# Side-Chain Replacements in a Minibinder Against a DUF3828 Protein

The target is a DUF3828 domain-containing protein from Alphaproteobacteria, with the sequence: MTGHAAFVPLLLVATASIAQAGEAIDAVQPFYDHPGLELEASARDRFVDPARRILDLNDAIKKGGEDGCLDPALAFDDADEDPNQIARTLKLSESIEGDLAKVVAAFKADGEVSRLEWKLKRVDGAWKVADIVSMSKDWALSQFNCE

The starting design is a helical minibinder of 85 residues: SLDEILTAIKLYIMIEFSDALWDVYEKIFQKEAEKIFKKYPGDEEKQAKLLAETNEILEAIVQKKEAEFEKELDKVLAEIKKALQ

Backbone model:
Amino acid sequence: MTGHAAFVPLLLVATASIAQAGEAIDAVQPFYDHPGLELEASARDRFVDPARRILDLNDAIKKGGEDGCLDPALAFDDADEDPNQIARTLKLSESIEGDLAKVVAAFKADGEVSRLEWKLKRVDGAWKVADIVSMSKDWALSQFNCE
Amino acid sequence: SLDEILTAIKLYIMIEFSDALWDVYEKIFQKEAEKIFKKYPGDEEKQAKLLAETNEILEAIVQKKEAEFEKELDKVLAEIKKALQ
Repeated sequence: MTGHAAFVPLLLVATASIAQAGEAIDAVQPFYDHPGLELEASARDRFVDPARRILDLNDAIKKGGEDGCLDPALAFDDADEDPNQIARTLKLSESIEGDLAKVVAAFKADGEVSRLEWKLKRVDGAWKVADIVSMSKDWALSQFNCE
Repeated sequence: SLDEILTAIKLYIMIEFSDALWDVYEKIFQKEAEKIFKKYPGDEEKQAKLLAETNEILEAIVQKKEAEFEKELDKVLAEIKKALQ
């Protein structure tokens, strides 16, 4: 068996696993694949108000040479101690009603379960993130004070 | 709402299943690694190749079991939802 043959079947298995992903899940998954992506300016077009306004304020603070008003890794509910456990236990579930969607993201970190709700709106045919809400720690991105 | 409660229950069950299944994978991987080291002592290149192949096989099995379990859990939760409506 050559490495080519083994690699090709594994790729097909990975694409079959993507069948769990839905339209709204696809908009949220990148933030779990790339820790900290939600805080990068390159991701700003993935957001709409009210989240977009807060992220723009945070960007402006950082451009001014300060640390910003938001904690790093919002998608991870401020957990960063066991990335393998988070990745291995991450579950995403979507609920779509018209142009609104919710994606619940849940994972285990340091023996504790985190549960976040991503609120999305369909804008010009694309799902954009309007808010991130931690059900576990009772915060919402839209409610952060960055002024 | 009942949908939100059932979603929370599903995700919690899936998280615990995945956590336990990965623990089992780690134990199996350790056993297979011991066999590889014993069979090819001093052959670090072959050991590394076989460990990577073993890891790929075990990861694929875990992912398949997770998908199968989720499918069955969805059926059970759908039955519960229907019974409670």

The site combines a helix of the target, bearing R88 and T89, with neighboring strands. On the strands, nonpolar V104, A106 and V113 lie alongside positively charged K91 and K108. The binder's first helix covers this surface with L11, Y12, M14 and I15, while its S18 and W22 meet the target helix. Salt bridges join binder E16 and D19 to target K108, binder E26 to target R88, and binder E66, on the second helix, to target K91.

All structures here are predictions, and every effect on binding is computed from them rather than measured. Each variant makes one replacement in the template, the best design so far, and is compared with it.

## 1. E to D at position 26

With E to D at position 26, the binder is predicted to bind better. Both acids form a salt bridge from the first helix to target R88, but aspartate is one methylene shorter, and the binder shifts on the target. The shorter side chain may hold the charge pair in a more suitable geometry. This variant becomes the template.

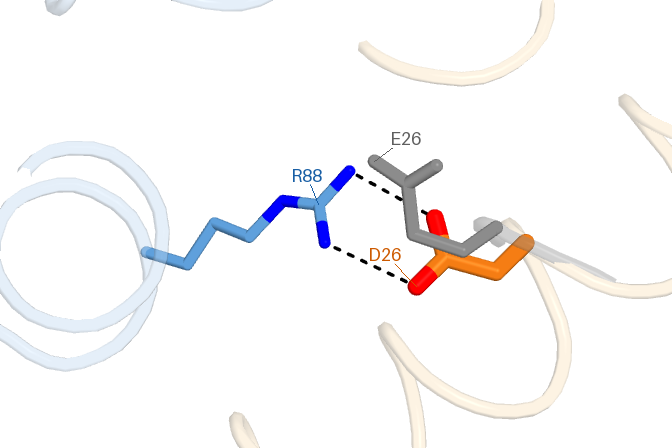
E to D at position 26, with the old binder laid onto the new pose, the old side chain in gray, the new in orange and target R88 in blue. The close-ups each come from a single predicted structure, whose polar contacts are dashed; the discussion ignores those that don't recur across predictions.

## 2. D to W at position 19

The calculation strongly disfavors D to W at position 19. In the template, this first-helix aspartate rests against target T89 and pairs with target K108. With tryptophan, no reliable model of the complex emerges. Either the lost charge or the added bulk could be responsible, and the template keeps D19.

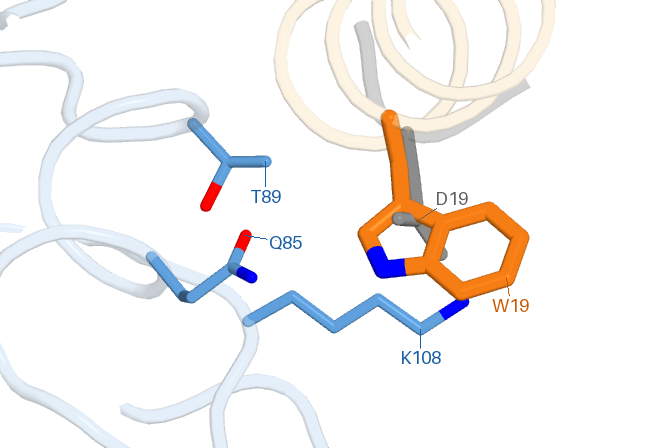
D to W at position 19, with target Q85, T89 and K108.

## 3. E to P at position 4

The variant with E to P at position 4 is predicted to bind far worse. Binder E4 only grazes target K102, yet the proline variant cannot be placed on the target with confidence. Proline lacks an amide hydrogen and restricts the backbone, so it may distort the beginning of the first helix. The template is unchanged.

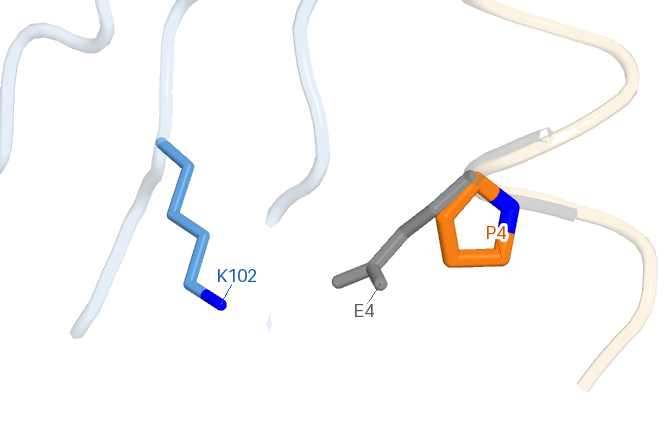
E to P at position 4 near target K102, with the variant laid onto the template's pose.

## 4. I to W at position 15

I to W at position 15 is heavily disfavored by the calculation. The isoleucine sits at the center of the first helix's binding face, touching target T89, A106, F107, K108 and V113. The variant has no dependable bound arrangement, probably because an indole ring is too large for so enclosed a space, and it is set aside.

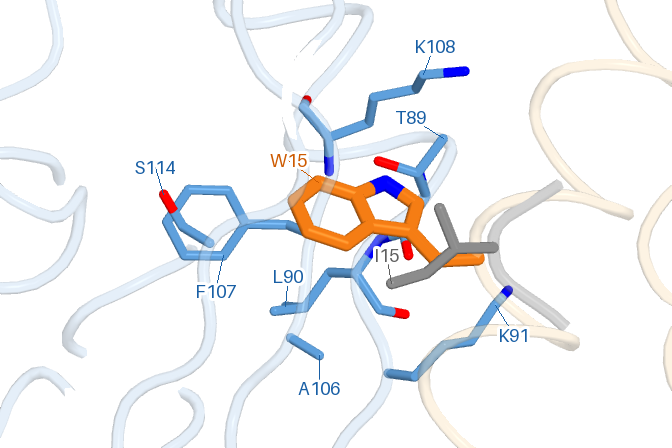
I to W at position 15, laid onto the template's pose, among target residues including T89, K91, A106, F107 and K108.

## 5. E to L at position 59

The calculation favors E to L at position 59, on the second helix. The glutamate makes marginal contact with target V13, whereas leucine has no consistent partner, and binder D19 loses its packing against target T89. These contacts do not explain the gain, although leucine's high helix propensity may contribute. The template now carries D26 and L59.

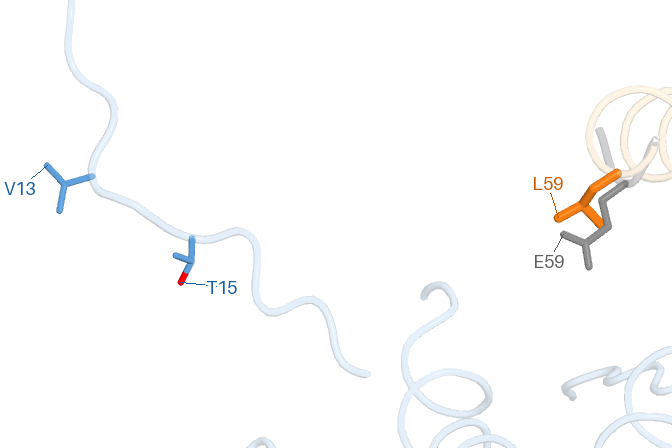
E to L at position 59, with target V13 and T15.

## 6. T to S at position 7

Weaker binding is predicted for T to S at position 7. Either residue just brushes target S93 from the first helix, but in the variant binder L11, one turn along, stops packing against target V104 and A106. Threonine's methyl group may help seat that neighbor, so T7 stays in the template.

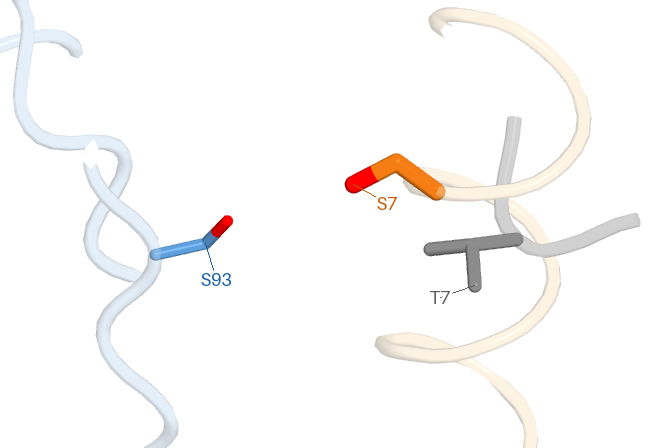
T to S at position 7, beside target S93.

## 7. M to R at position 14

M to R at position 14 is disfavored by the calculation. Methionine on the first helix lies against target K91, whose long hydrocarbon stem suits a nonpolar partner. Arginine keeps the contact but brings a positive charge close to the lysine's own. Binder L11 and D19 gain packing against target K91 and K108, respectively, while binder I15 loses target T89. Repulsion plausibly outweighs the gains, and the template retains M14.

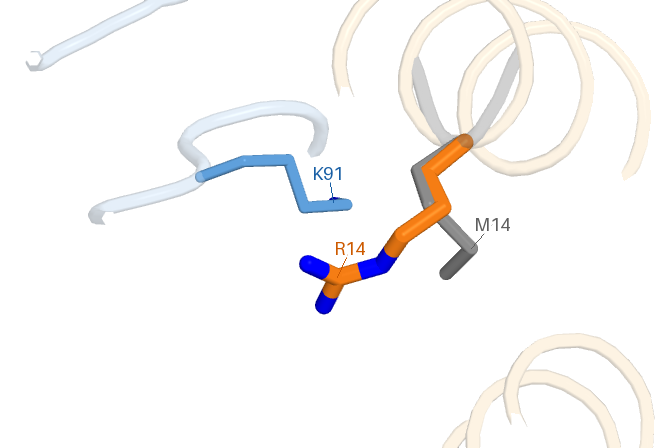
M to R at position 14, beside target K91.

## 8. S to Q at position 18

With S to Q at position 18, predicted binding is much worse. The small first-helix serine fits against target T89 and hydrogen bonds to target K91. Glutamine can also form hydrogen bonds, but it yields no trustworthy complex, which suggests that the proteins approach too closely here for a longer side chain. The template keeps S18.

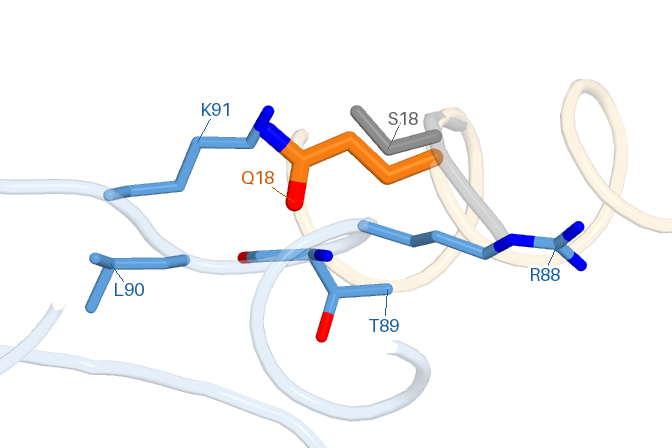
S to Q at position 18, laid onto the template's pose, with target R88, T89, L90 and K91.

## 9. I to V at position 15

The variant with I to V at position 15 is predicted to bind better. Valine keeps isoleucine's branched, nonpolar character with one carbon fewer. It still touches target A106, F107, K108 and V113, and exchanges target T89 for K91.

Elsewhere, binder E4 gains a salt bridge to target K102, binder A8 meets target R115, and binder E16 packs against target V113. A smaller central residue may let the helix settle more closely along the strands. V15 joins D26 and L59 in the template.

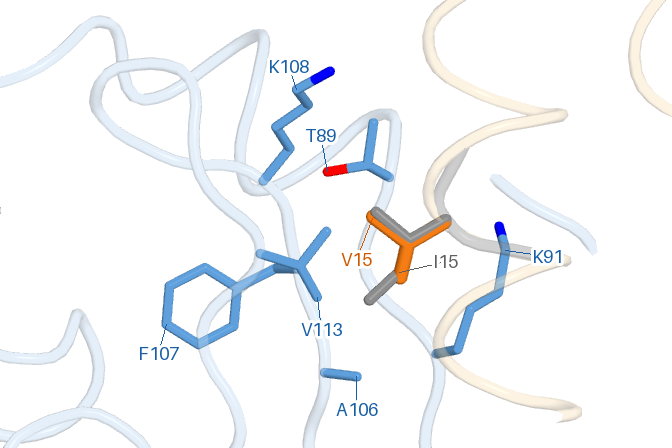
I to V at position 15, with the old binder laid onto the new pose, among target T89, K91, A106, F107, K108 and V113.

## 10. L to Y at position 11

Far worse binding is predicted for L to Y at position 11. This first-helix leucine lies on target S93, V104 and A106, whereas tyrosine contacts target K91 and S93. The binder moves, and its E4, A8 and V15 lose their respective contacts with target K102, R115 and K91. The large ring with its polar tip appears to fit the nonpolar patch poorly. The template keeps L11.

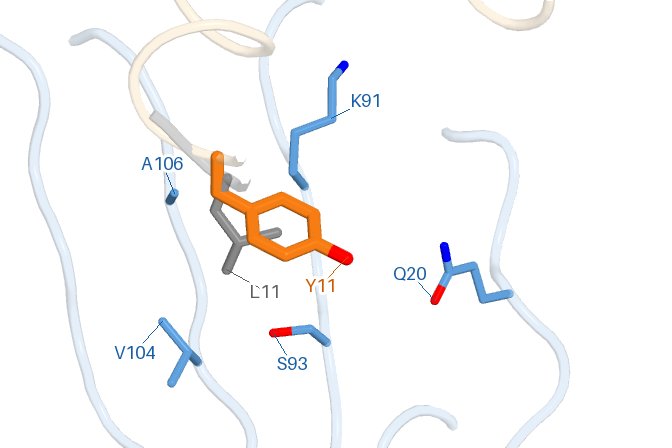
L to Y at position 11, with target Q20, K91, S93, V104 and A106.

## 11. I to K at position 57

I to K at position 57 leaves predicted binding about the same. Neither side chain maintains contact with the target from this second-helix position, which probably explains why a new charge matters so little. The replacement is not carried forward.

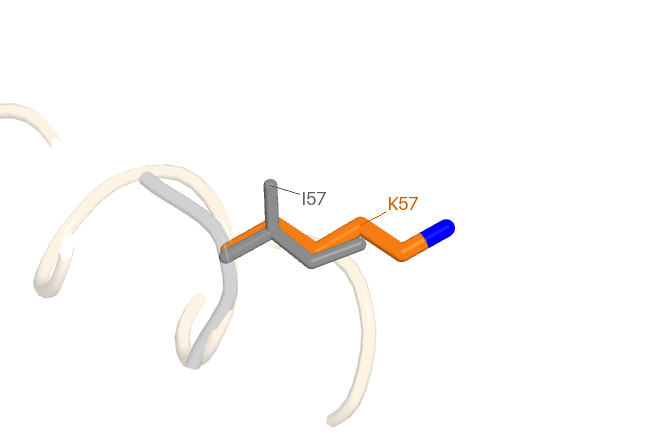
I to K at position 57, with no target residue close enough to be drawn.

## 12. E to D at position 70

The calculation is essentially indifferent to E to D at position 70. Shortening this second-helix acid removes a faint contact with target Q20, while binder L59 gains packing against target A16. Both changes seem peripheral, and the template retains E70.

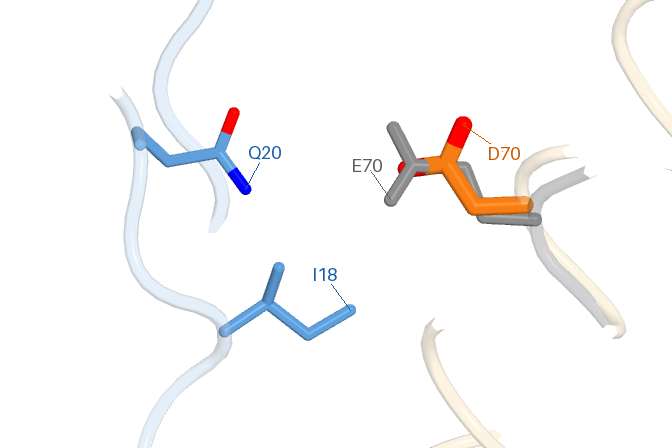
E to D at position 70, with target I18 and Q20.

## 13. E to D at position 16

With E to D at position 16, the binder is predicted to bind far worse. Both acids reach from the first helix to form a salt bridge with target K108, but only glutamate also lies against target V113. The binder shifts, and its A8 parts from target R115. Maintaining the charge pair with a shorter side chain may pull the helix out of position. E16 remains in the template.

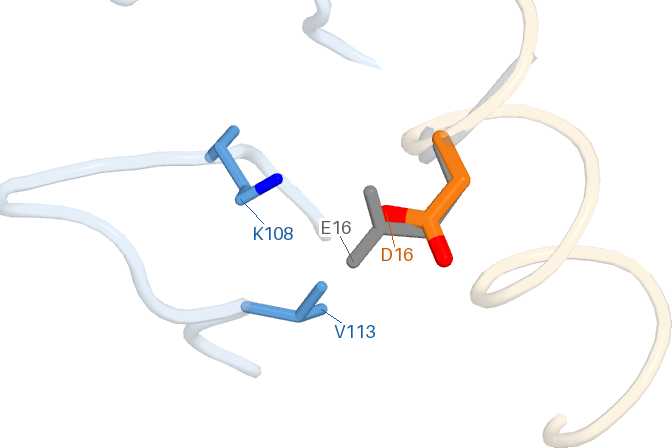
E to D at position 16, with target K108 and V113.

## 14. T to A at position 7

The calculation disfavors T to A at position 7. The light contact with target S93 disappears, as do the salt bridge from binder E4 to target K102 and the packing of binder A8 against target R115. Since serine and alanine both fall short, threonine's branched shape may matter more than a hydroxyl alone. The template is unchanged.

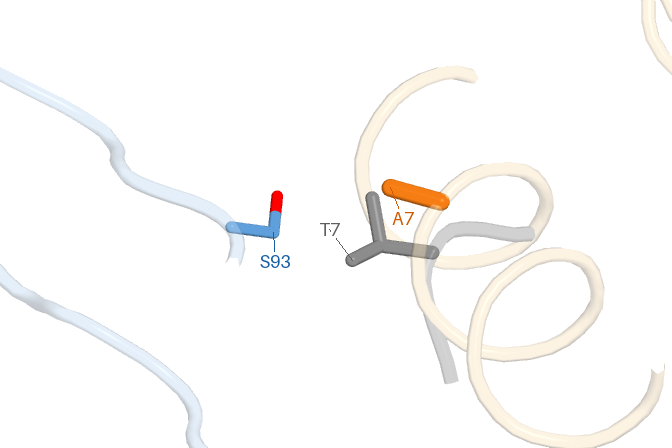
T to A at position 7, beside target S93.

## 15. D to Q at position 26

The variant with D to Q at position 26 is predicted to bind worse. The salt bridge to target R88 gives way to glancing contacts with target Q85 and R88. Far along the helix, binder E4 and A8 also lose target K102 and R115. A neutral amide seems a poorer anchor beside the arginine than a carboxylate, and the template keeps D26.

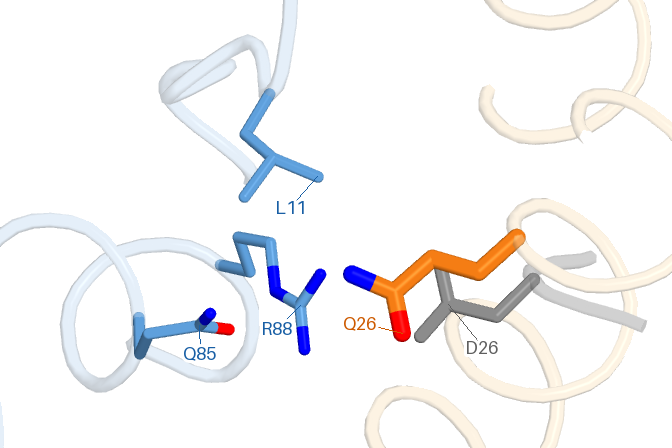
D to Q at position 26, with the target's L11, Q85 and R88.

## 16. D to N at position 19

D to N at position 19 is strongly disfavored by the calculation. In the current template, the aspartate hydrogen bonds to target Q85, packs against target T89 and K108, and forms a salt bridge with that lysine. Asparagine is nearly the same size, yet gives no convincing bound structure. Taken with the tryptophan variant, this points to the negative charge as important. D19 stays.

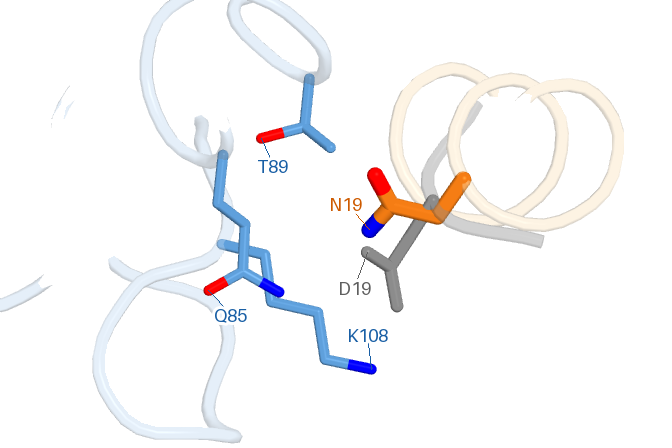
D to N at position 19, laid onto the template's pose, with target Q85, T89 and K108.

## 17. L to F at position 11

Much weaker binding is predicted for L to F at position 11. Phenylalanine keeps leucine's contacts with target S93 and A106 and adds target K91 and L92, but leaves target V104. Binder E4 and A8 again lose target K102 and R115. Because phenylalanine lacks tyrosine's hydroxyl, the bulky, flat ring is the likely problem in both variants. The template retains leucine.

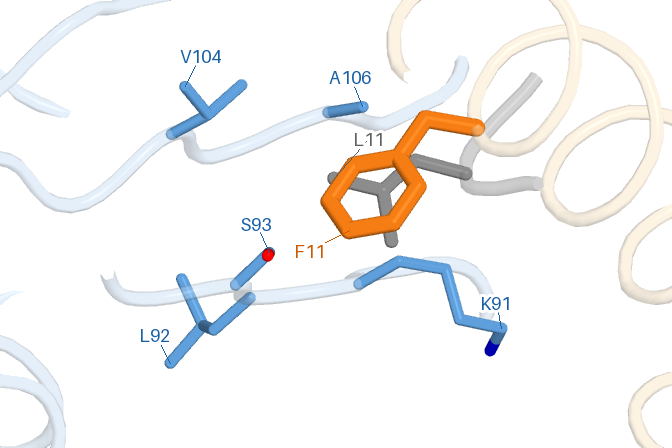
L to F at position 11, with target K91, L92, S93, V104 and A106.

## 18. F to L at position 37

F to L at position 37 makes little difference to predicted binding. The binder's placement shifts, but neither residue, late in the first helix, has a lasting contact with the target. The position appears to tolerate either nonpolar side chain, and the template is left as it is.

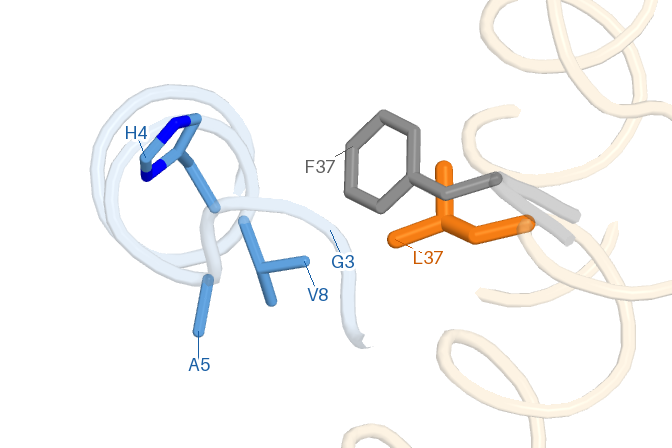
F to L at position 37, with target G3, H4, A5 and V8.

## The final design and the target's preferences

The best design overall is variant 9, which combines E to D at position 26, E to L at position 59 and I to V at position 15. It is predicted to bind far better than the starting design, and its interface is modelled with confidence.

Its sequence is: SLDEILTAIKLYIMVEFSDALWDVYDKIFQKEAEKIFKKYPGDEEKQAKLLAETNEILLAIVQKKEAEFEKELDKVLAEIKKALQ

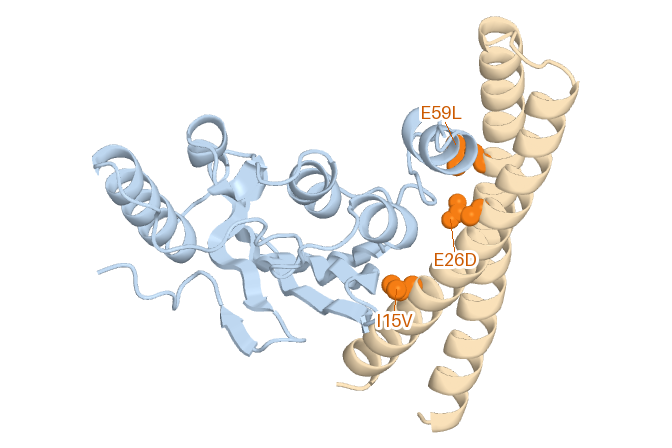
The whole final complex, with the target in pale blue, the binder in pale orange and the side chains that differ from the start as orange spheres.

The predictions favor a binder whose first helix lays compact nonpolar side chains on the target's strands. Valine is preferred at position 15, over target A106 and V113, and leucine at position 11, over target V104 and A106. Aromatic replacements are strongly disfavored at both. Nearby, the calculation prefers threonine to smaller residues at position 7, serine to glutamine at position 18, and methionine to arginine at position 14, beside target K91.

Around this center, the predictions favor acids of suitable length facing the target's positive charges: glutamate at position 16 and aspartate at position 19 for target K108, and aspartate at position 26 for target R88. Binder E4 adds a salt bridge to target K102. Binder A8, Y12, W22 and E66 also contact the target, though no variant tests them. Leucine is favored at position 59 without a clear structural reason, while positions 37, 57 and 70 tolerate the replacements tried.

By these predictions, the changes to avoid are added bulk at positions 11, 15 and 18, a neutral residue at 19 or 26, a shorter acid at 16, a positive charge at 14, and proline at 4.